# Changes to a minibinder against a hydrogenase expression/formation protein

The starting design was a helical minibinder of 94 residues, modelled against a hydrogenase expression/formation protein or possibly one domain of it. All structures and binding effects here were computed, and none was measured in a laboratory.

Target: MPSYLVRAWSERMQLPVVDEASIDTFLAPAAGEAEHSILFFTGDPAQRPEADDVAVVLPELLQAFQGRLRGAIVLRAAEDKLKPRFNVVVMPSLVVTRGAQPLGVIGNIRDWSEYVEKIGNWLSPDAPVMVASGGPKVEITHAGKEIVR

Starting design: RSELDEILVAYLRFLYRRYREQGEDQLARFIAKLIELFESPGRTAAEKVEELKEIIKDPETRRLLMDQVERMFRRSFPGSDDDEFRDFIREARQ

Folding the sequences together gives this model.
Amino acid sequence: MPSYLVRAWSERMQLPVVDEASIDTFLAPAAGEAEHSILFFTGDPAQRPEADDVAVVLPELLQAFQGRLRGAIVLRAAEDKLKPRFNVVVMPSLVVTRGAQPLGVIGNIRDWSEYVEKIGNWLSPDAPVMVASGGPKVEITHAGKEIVR
Amino acid sequence: RSELDEILVAYLRFLYRRYREQGEDQLARFIAKLIELFESPGRTAAEKVEELKEIIKDPETRRLLMDQVERMFRRSFPGSDDDEFRDFIREARQ
Repeated sequence: MPSYLVRAWSERMQLPVVDEASIDTFLAPAAGEAEHSILFFTGDPAQRPEADDVAVVLPELLQAFQGRLRGAIVLRAAEDKLKPRFNVVVMPSLVVTRGAQPLGVIGNIRDWSEYVEKIGNWLSPDAPVMVASGGPKVEITHAGKEIVR
Repeated sequence: RSELDEILVAYLRFLYRRYREQGEDQLARFIAKLIELFESPGRTAAEKVEELKEIIKDPETRRLLMDQVERMFRRSFPGSDDDEFRDFIREARQ
């Protein structure tokens, strides 16, 4: 990894870095914090150049949703242990959660409108949560939602 | 190729996807040309700025694009104050 790219990555990540020990503390919002979070599973940027593209998108998403998302980066060493919990299959991926409950995953780089549409839908108050394997699911009536541009 | 070029290309790819999605084909073509330029080895920052001026001849369009690139870059790297990036943005605006 070039040292400038590593430094730029770290500076872009003025977001917390979480591992399996710290992630649940991060996902539990303190009073006044947003209940939704976005987790960045980067993969190896040297082998996955799309990670840089998603890294460019993440700050734009945080800005576009105006404080309704709290962002964190998953420590690379913790990614393999955390992937199954959040249904992450490919790298890079963004995971959106409500508290500790995953709502959805966006794998690879996508068009801007796909990010905004999917994340906006997941931030809806009646969005269904992702079901871990084998669990029952309760459908909740949809409410109106606000789309971020 | 410098680290600045790699970061700028990532931001240009983001802008390219946005312009293509919006149907702004001319702007997307200009961004694609910029990406090609920055992926070509052996060019100095000054040479790249002169080629940018040839691709985007309207000074107002160039200024607005460079403002958007700088805003996005600084949001992502607020603690970074790269002199080469700053010089590139300043010269490209003129």

Binder helix 1 lay along the target. Its Glu3 and Ile7 met target Tyr4, its Tyr11 and Phe14 covered target Val56, and its Arg13 and Arg17 paired with target Asp53. From helix 4 and the following loop, Arg75, Phe77 and Pro78 reached target Glu60, Arg12 and Gln14, respectively.

Each round changed the template, meaning the best design so far. Changes were carried forward only when a variant became the new template.

## Round 1: R71K/S76L

Both changes fell in helix 4, where Arg71 had no stable contact and Ser76 grazed target Arg12 and Pro59. With R71K/S76L applied, predicted binding stayed about the same. Leu76 packed against target Trp9 and Pro59 in a shifted pose, while Lys71 made no lasting contact. The added hydrophobic packing brought no evident net gain.

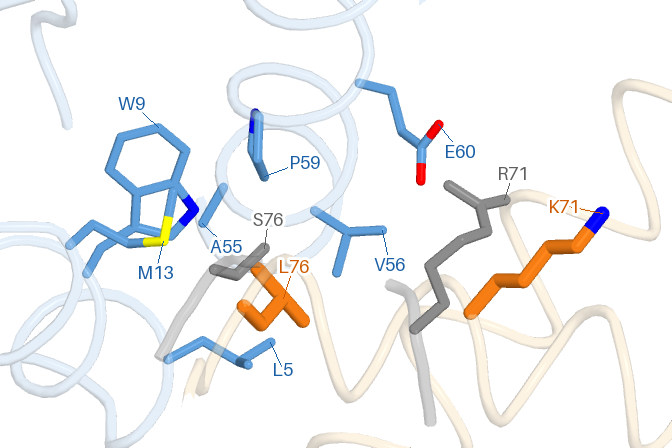
S76L and R71K, with old side chains in gray, new ones in orange and target residues, including Trp9 and Pro59, in blue. Only one of the repeated predictions is pictured each time, with dashes for its possible hydrogen bonds; some don't hold up in repeat predictions, and the text doesn't count them.

## Round 2: R18I/F77Q

Arg18 in helix 1 rested on target Trp112, and Phe77 in the loop on target Arg12. Set against the template, R18I/F77Q was predicted to be far inferior. No reliable pose emerged. Each change removed one side of an arginine–aromatic pairing, which may explain the loss.

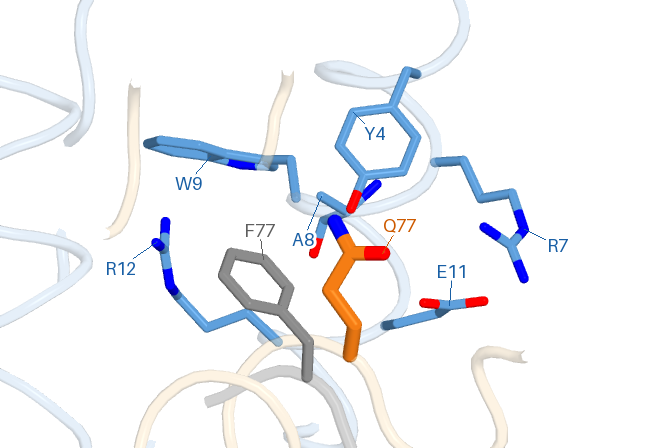
F77Q laid onto the template's pose, near target Trp9 and Arg12.

## Round 3: E6R/D87R

Glu6 in helix 1 brushed target Leu5, and Asp87 in helix 5 had no steady partner. The modelled interaction benefited from E6R/D87R, which became the template. Arg6 only skimmed target Tyr4 and Leu5, and Arg87 gained nothing, so contacts did not explain the result. Added positive charge may have suited the target's acidic patches.

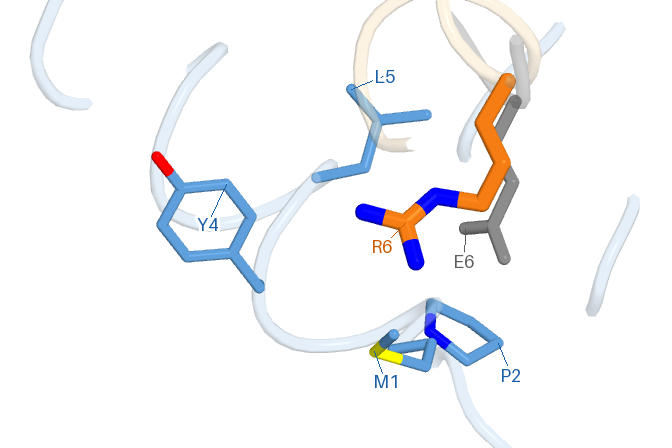
E6R beside target Tyr4 and Leu5.

## Round 4: P78D/S80A

In the loop after helix 4, Pro78 lightly touched target Arg12 and Ser80 had no stable contact. P78D/S80A was a worse predicted binder than the template. The pose moved, and Asp78 and Ser76 made backbone hydrogen bonds to target Tyr4. Tyr11 and Phe14 left target Val56, however, and Arg75 lost its salt bridge. Proline's rigidity may have helped hold the earlier arrangement.

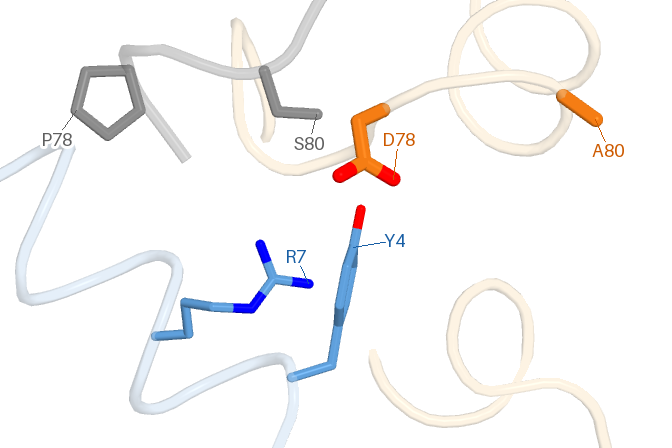
P78D and S80A near target Tyr4 and Arg7, with the old binder laid onto the new pose.

## Round 5: R17V/F77M

Arg17 in helix 1 lay against target Ile109, while Phe77 covered target Ala8, Trp9 and Arg12. With R17V/F77M applied, computed binding weakened greatly. The variant had no dependable pose. Valine lacks arginine's reach and charge, and methionine lacks a flat ring, so either could have been responsible.

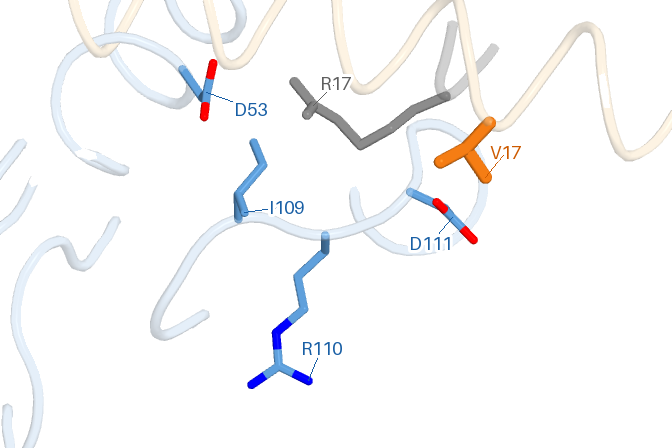
R17V laid onto the template's pose, near target Asp53 and Ile109.

## Round 6: E3K/A10I/R17N/F77L

In helix 1, Glu3 packed against target Tyr4, Ala10 grazed target Asp52, Asp53 and Val56, and Arg17 met target Ile109. Phe77 covered target Ala8, Trp9 and Arg12. Compared with the template, this variant's predicted binding was far inferior. It could not be placed confidently. Losing Arg17 and Phe77 together was again a plausible cause, though Ile10 might also have crowded the interface.

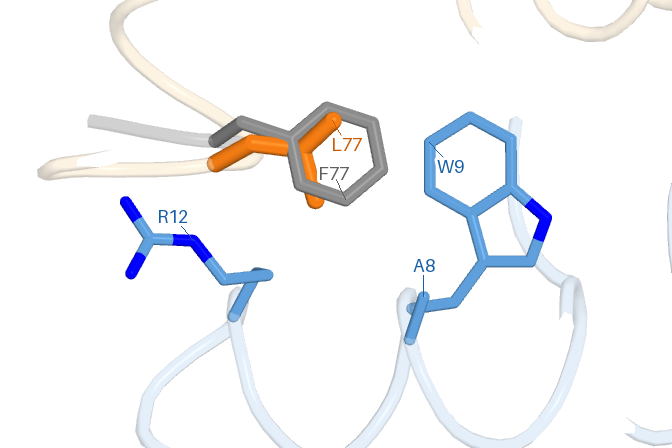
F77L laid onto the template's pose, by target Ala8, Trp9 and Arg12.

## Round 7: E3P/Y11T/F30E/S76L

Glu3 met target Tyr4, Tyr11 lay on target Trp9 and Val56, and Ser76 also touched that tryptophan. Phe30 in helix 2 had no steady contact. The predicted interaction benefited greatly, and E3P/Y11T/F30E/S76L became the template.

In a shifted pose, Leu76 nestled among target Trp9, Met13, Val56 and Pro59. Pro3 kept the Tyr4 contact, Thr11 only brushed Val56, and Glu30 had no partner. Binder Arg6 reached target Asp52 and the Pro45 backbone, while Ile7 left target Leu5 and Phe77 left target Ala8. Since S76L had brought no gain in round 1, shrinking Tyr11 may have made room for the leucine, although no change was isolated.

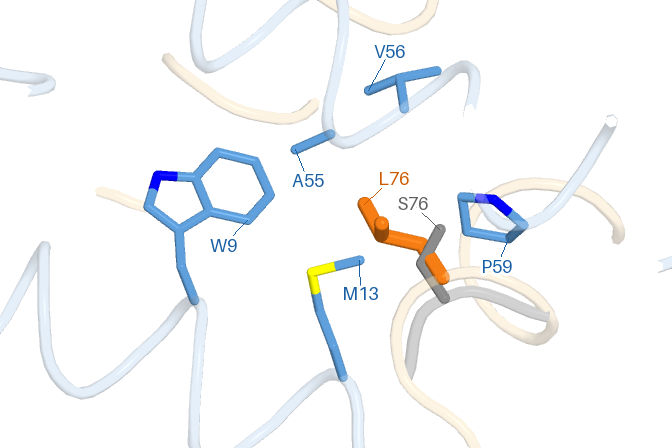
S76L among target Trp9, Met13, Val56 and Pro59, with the old binder laid onto the new pose.

## Round 8: R6H/A10Y/R17D/M72N

Arg6 bonded to target Asp52 and the Pro45 backbone, and Ala10 also sat against Asp52. Arg17 met target Ile109, and Met72 in helix 4 met target Glu60. The variant was a far worse predicted binder than the template. No trustworthy pose was found. Asp17 may have been repelled by target Asp53, and Tyr10 may have been too bulky.

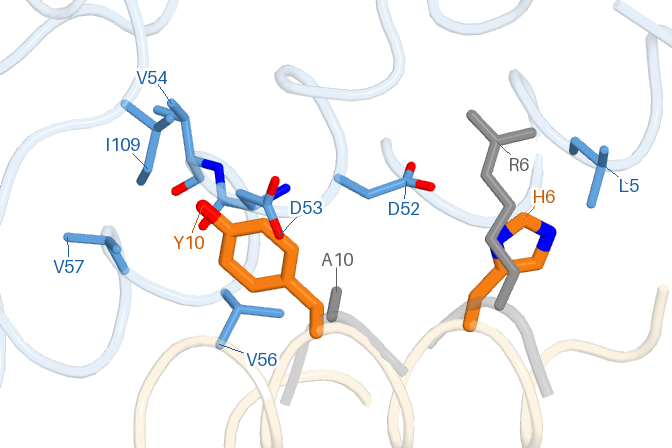
R6H and A10Y laid onto the template's pose, near target Asp52, Asp53 and Val56.

## Round 9: E60R/L76H

The binder's own Glu60, in helix 4, had no stable contact, whereas Leu76 filled the patch of target Trp9, Met13, Val56 and Pro59. With E60R/L76H applied, predicted binding weakened. Arg60 found no partner, and His76 merely grazed target Trp9, Arg12 and Met13. A polar ring probably suited this greasy patch poorly.

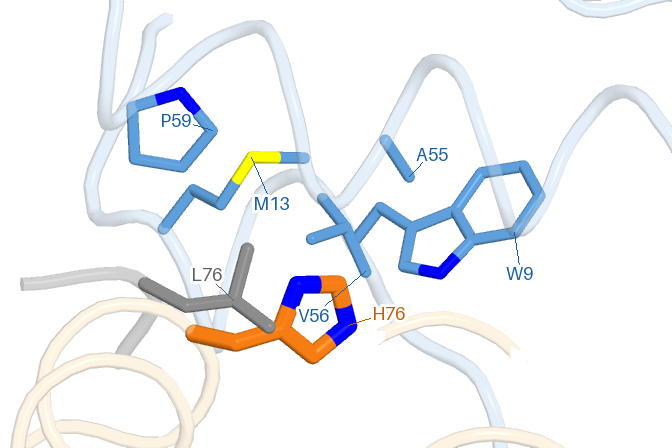
L76H by target Trp9, Met13, Val56 and Pro59.

## Round 10: Y19F/E24I/R75T/F77E

Tyr19 in helix 1 and Glu24 in a loop had no steady contacts. Arg75 paired with target Glu60 and leaned on Gln63, while Phe77 covered target Trp9, Arg12 and Met13. Against the template, modelled binding was far inferior.

The pose shifted, with Thr75 on target Met13 and Pro59, and Glu77 bonded to target Tyr4 and Arg12. Phe19 and Ile24 gained no contacts. Arg6 lost its bond to target Pro45, and Leu76 left target Met13. The new contacts apparently could not replace the aromatic packing and the Arg75 salt bridge.

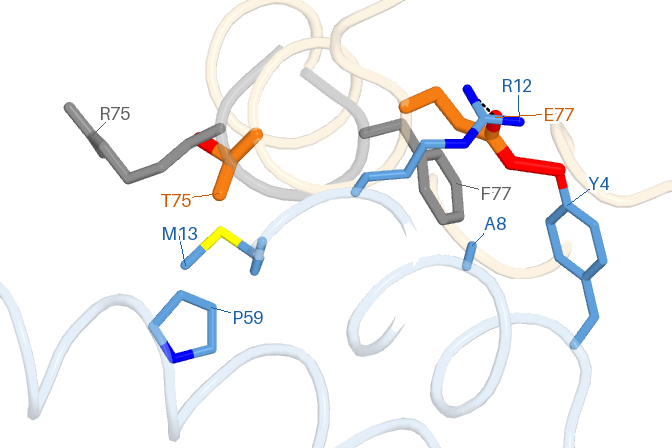
F77E and R75T near target Tyr4, Arg12, Met13 and Pro59, with the old binder laid onto the new pose.

## Round 11: R6Q/L76M

Arg6 held target Asp52 and Pro45, and Leu76 occupied the hydrophobic patch. The predicted interaction was essentially unaffected by R6Q/L76M. In an altered pose, Gln6 just touched target Tyr4 and Met76 packed only against target Val56. The thinner contacts did not explain the tie, which suggested that Arg6's bonds were dispensable and methionine was tolerated at position 76.

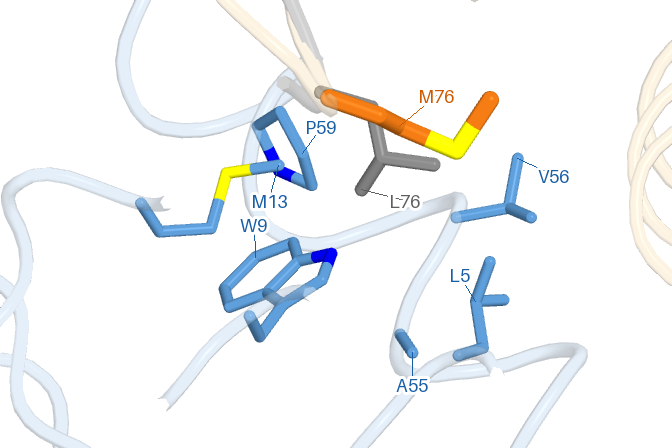
L76M near target Trp9, Val56 and Pro59.

## Round 12: L12F/R71Q

Neither Leu12 in helix 1 nor Arg71 in helix 4 had a stable target contact. L12F/R71Q was a better predicted binder and became the template. The new side chains made no steady contacts either, while Arg6 lost its bond to target Pro45 and Pro78 stopped packing against target Gln14. The interface did not account for the gain, which may have arisen within the binder's fold.

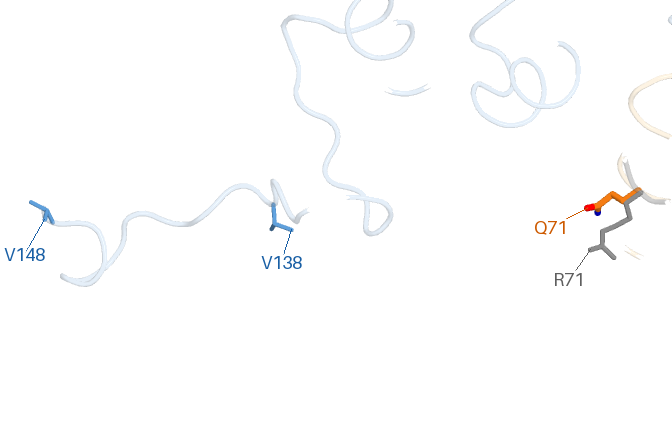
R71Q with target Val138 and Val148.

## Round 13: R75A/L76V

Arg75 engaged target Glu60 and Gln63, next to Leu76 in the hydrophobic patch. With R75A/L76V applied, expected binding fell sharply. Ala75 skimmed target Pro59, Glu60 and Gln63, and Val76 only brushed target Arg12. Phe77 also left target Trp9. Both replacements were probably too short, and valine is less suited to helices than leucine.

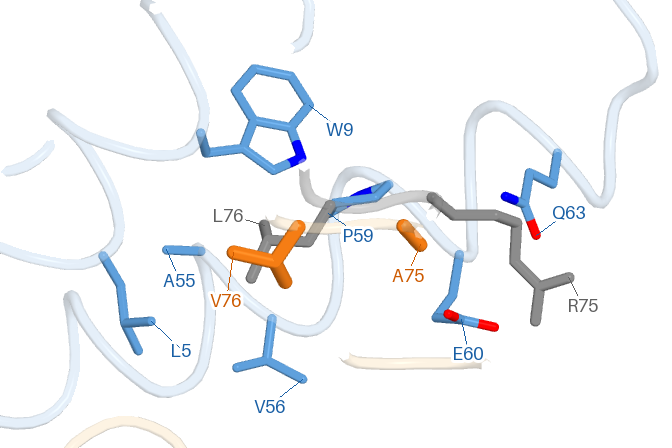
L76V and R75A facing target Trp9, Val56, Pro59, Glu60 and Gln63.

## Round 14: R17K/F73A

Arg17 packed against target Ile109, and Phe73 in helix 4 grazed target Arg12. Beside the template, R17K/F73A was computed to be far inferior. The pose moved, neither new residue held a contact, and binder Arg20 and Glu21 lost contacts with target Asp111. Positive charge alone may not suffice at position 17, or removing Phe73 may have loosened the binder's core.

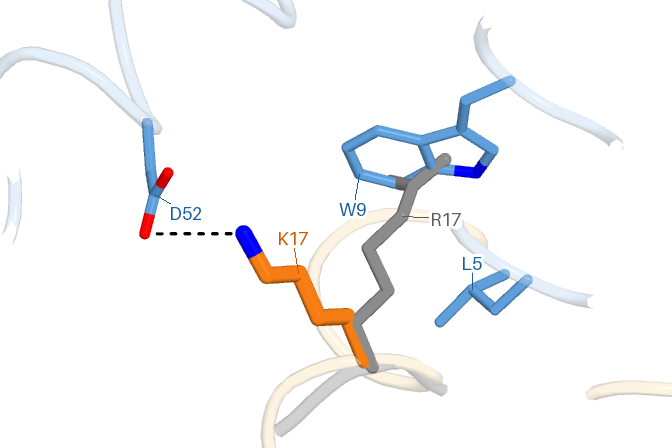
R17K with target Leu5, Trp9 and Asp52, the old binder laid onto the new pose.

## Round 15: R1Q/E21K/R75M/L76K

Terminal Arg1 had no steady contact. Glu21 in helix 1 hydrogen-bonded to target Ser113, despite lying near the like-charged Asp111. Arg75 paired with target Glu60, and Leu76 filled the hydrophobic patch. The predicted interaction suffered severely, and no credible pose resulted. Lys76 brought charge to a nonpolar site and Met75 could form no salt bridge, probably outweighing any relief of repulsion at position 21.

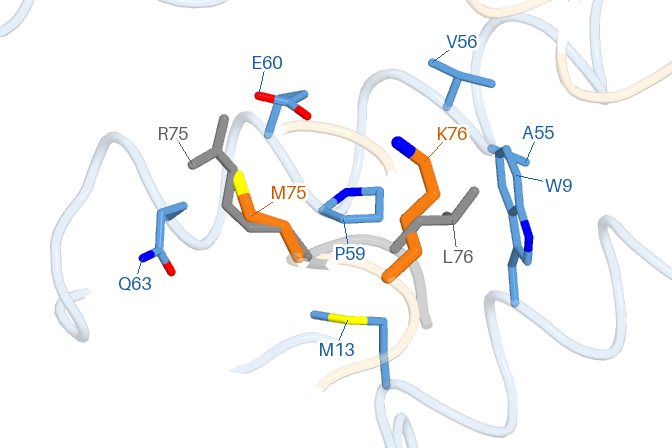
L76K and R75M by target Trp9, Val56, Pro59 and Glu60.

## Round 16: R6H/F14L/R75M/F77Y

Arg6 met target Leu5 and Asp52, and Phe14 in helix 1 lay among target Val56, Val57, Glu60 and Trp112. Arg75 paired with target Glu60, and Phe77 covered target Trp9, Arg12 and Met13. This variant was a far worse predicted binder than the template. Its pose was unresolved. Reduced packing at position 14, lost charge at 75 or an added hydroxyl at 77 could each have contributed.

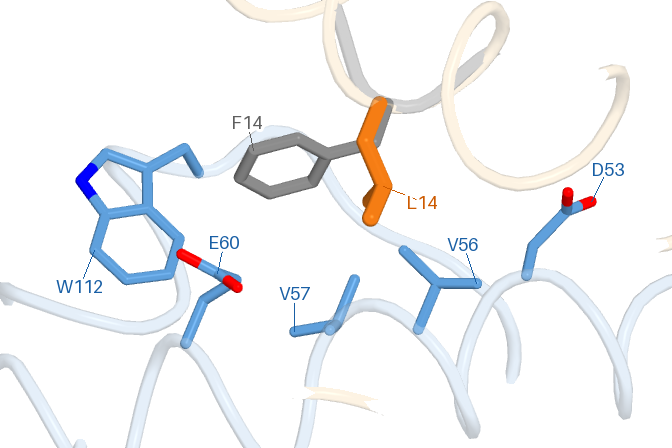
F14L laid onto the template's pose, among target Val56, Val57, Glu60 and Trp112.

## The resulting design

The best design came from round 12 and carried E3P/E6R/Y11T/L12F/F30E/R71Q/S76L/D87R. It had a confidently modelled interface and was predicted to bind far better than the start.

Final design: RSPLDRILVATFRFLYRRYREQGEDQLAREIAKLIELFESPGRTAAEKVEELKEIIKDPETRRLLMDQVEQMFRRLFPGSDDDEFRRFIREARQ

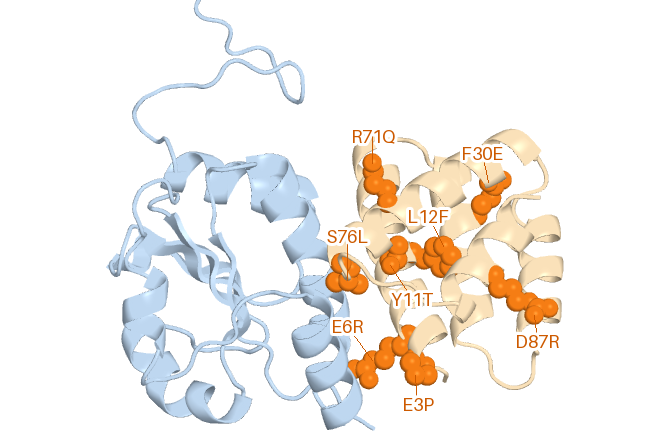
The whole final complex, with the target pale blue, the binder pale orange and side chains that differ from the start as orange spheres.

## What the target wants

The predictions favored hydrophobic contacts ringed by polar ones. Binder position 76 suited leucine against target Trp9, Met13, Val56 and Pro59, with a small residue at 11. Methionine was tolerated at 76, but variants with histidine, lysine or valine fared worse. Phe14 covered target Val56, Val57 and Trp112, while Phe77 covered target Trp9, Arg12 and Met13.

Around them, binder Arg13, Arg20 and Arg75 paired with target Asp53, Asp111 and Glu60, respectively. Arg17 and Arg18 rested on target Ile109 and Trp112, and Glu21 bonded to target Ser113. Arg6 paired with target Asp52 but appeared replaceable by glutamine.

Every variant that replaced Arg17, Arg75 or Phe77 was predicted to bind far worse, though none was changed alone. The predictions therefore favored keeping those side chains, avoiding polar or short residues at 76, and not trading established packing for new hydrogen bonds in the loop.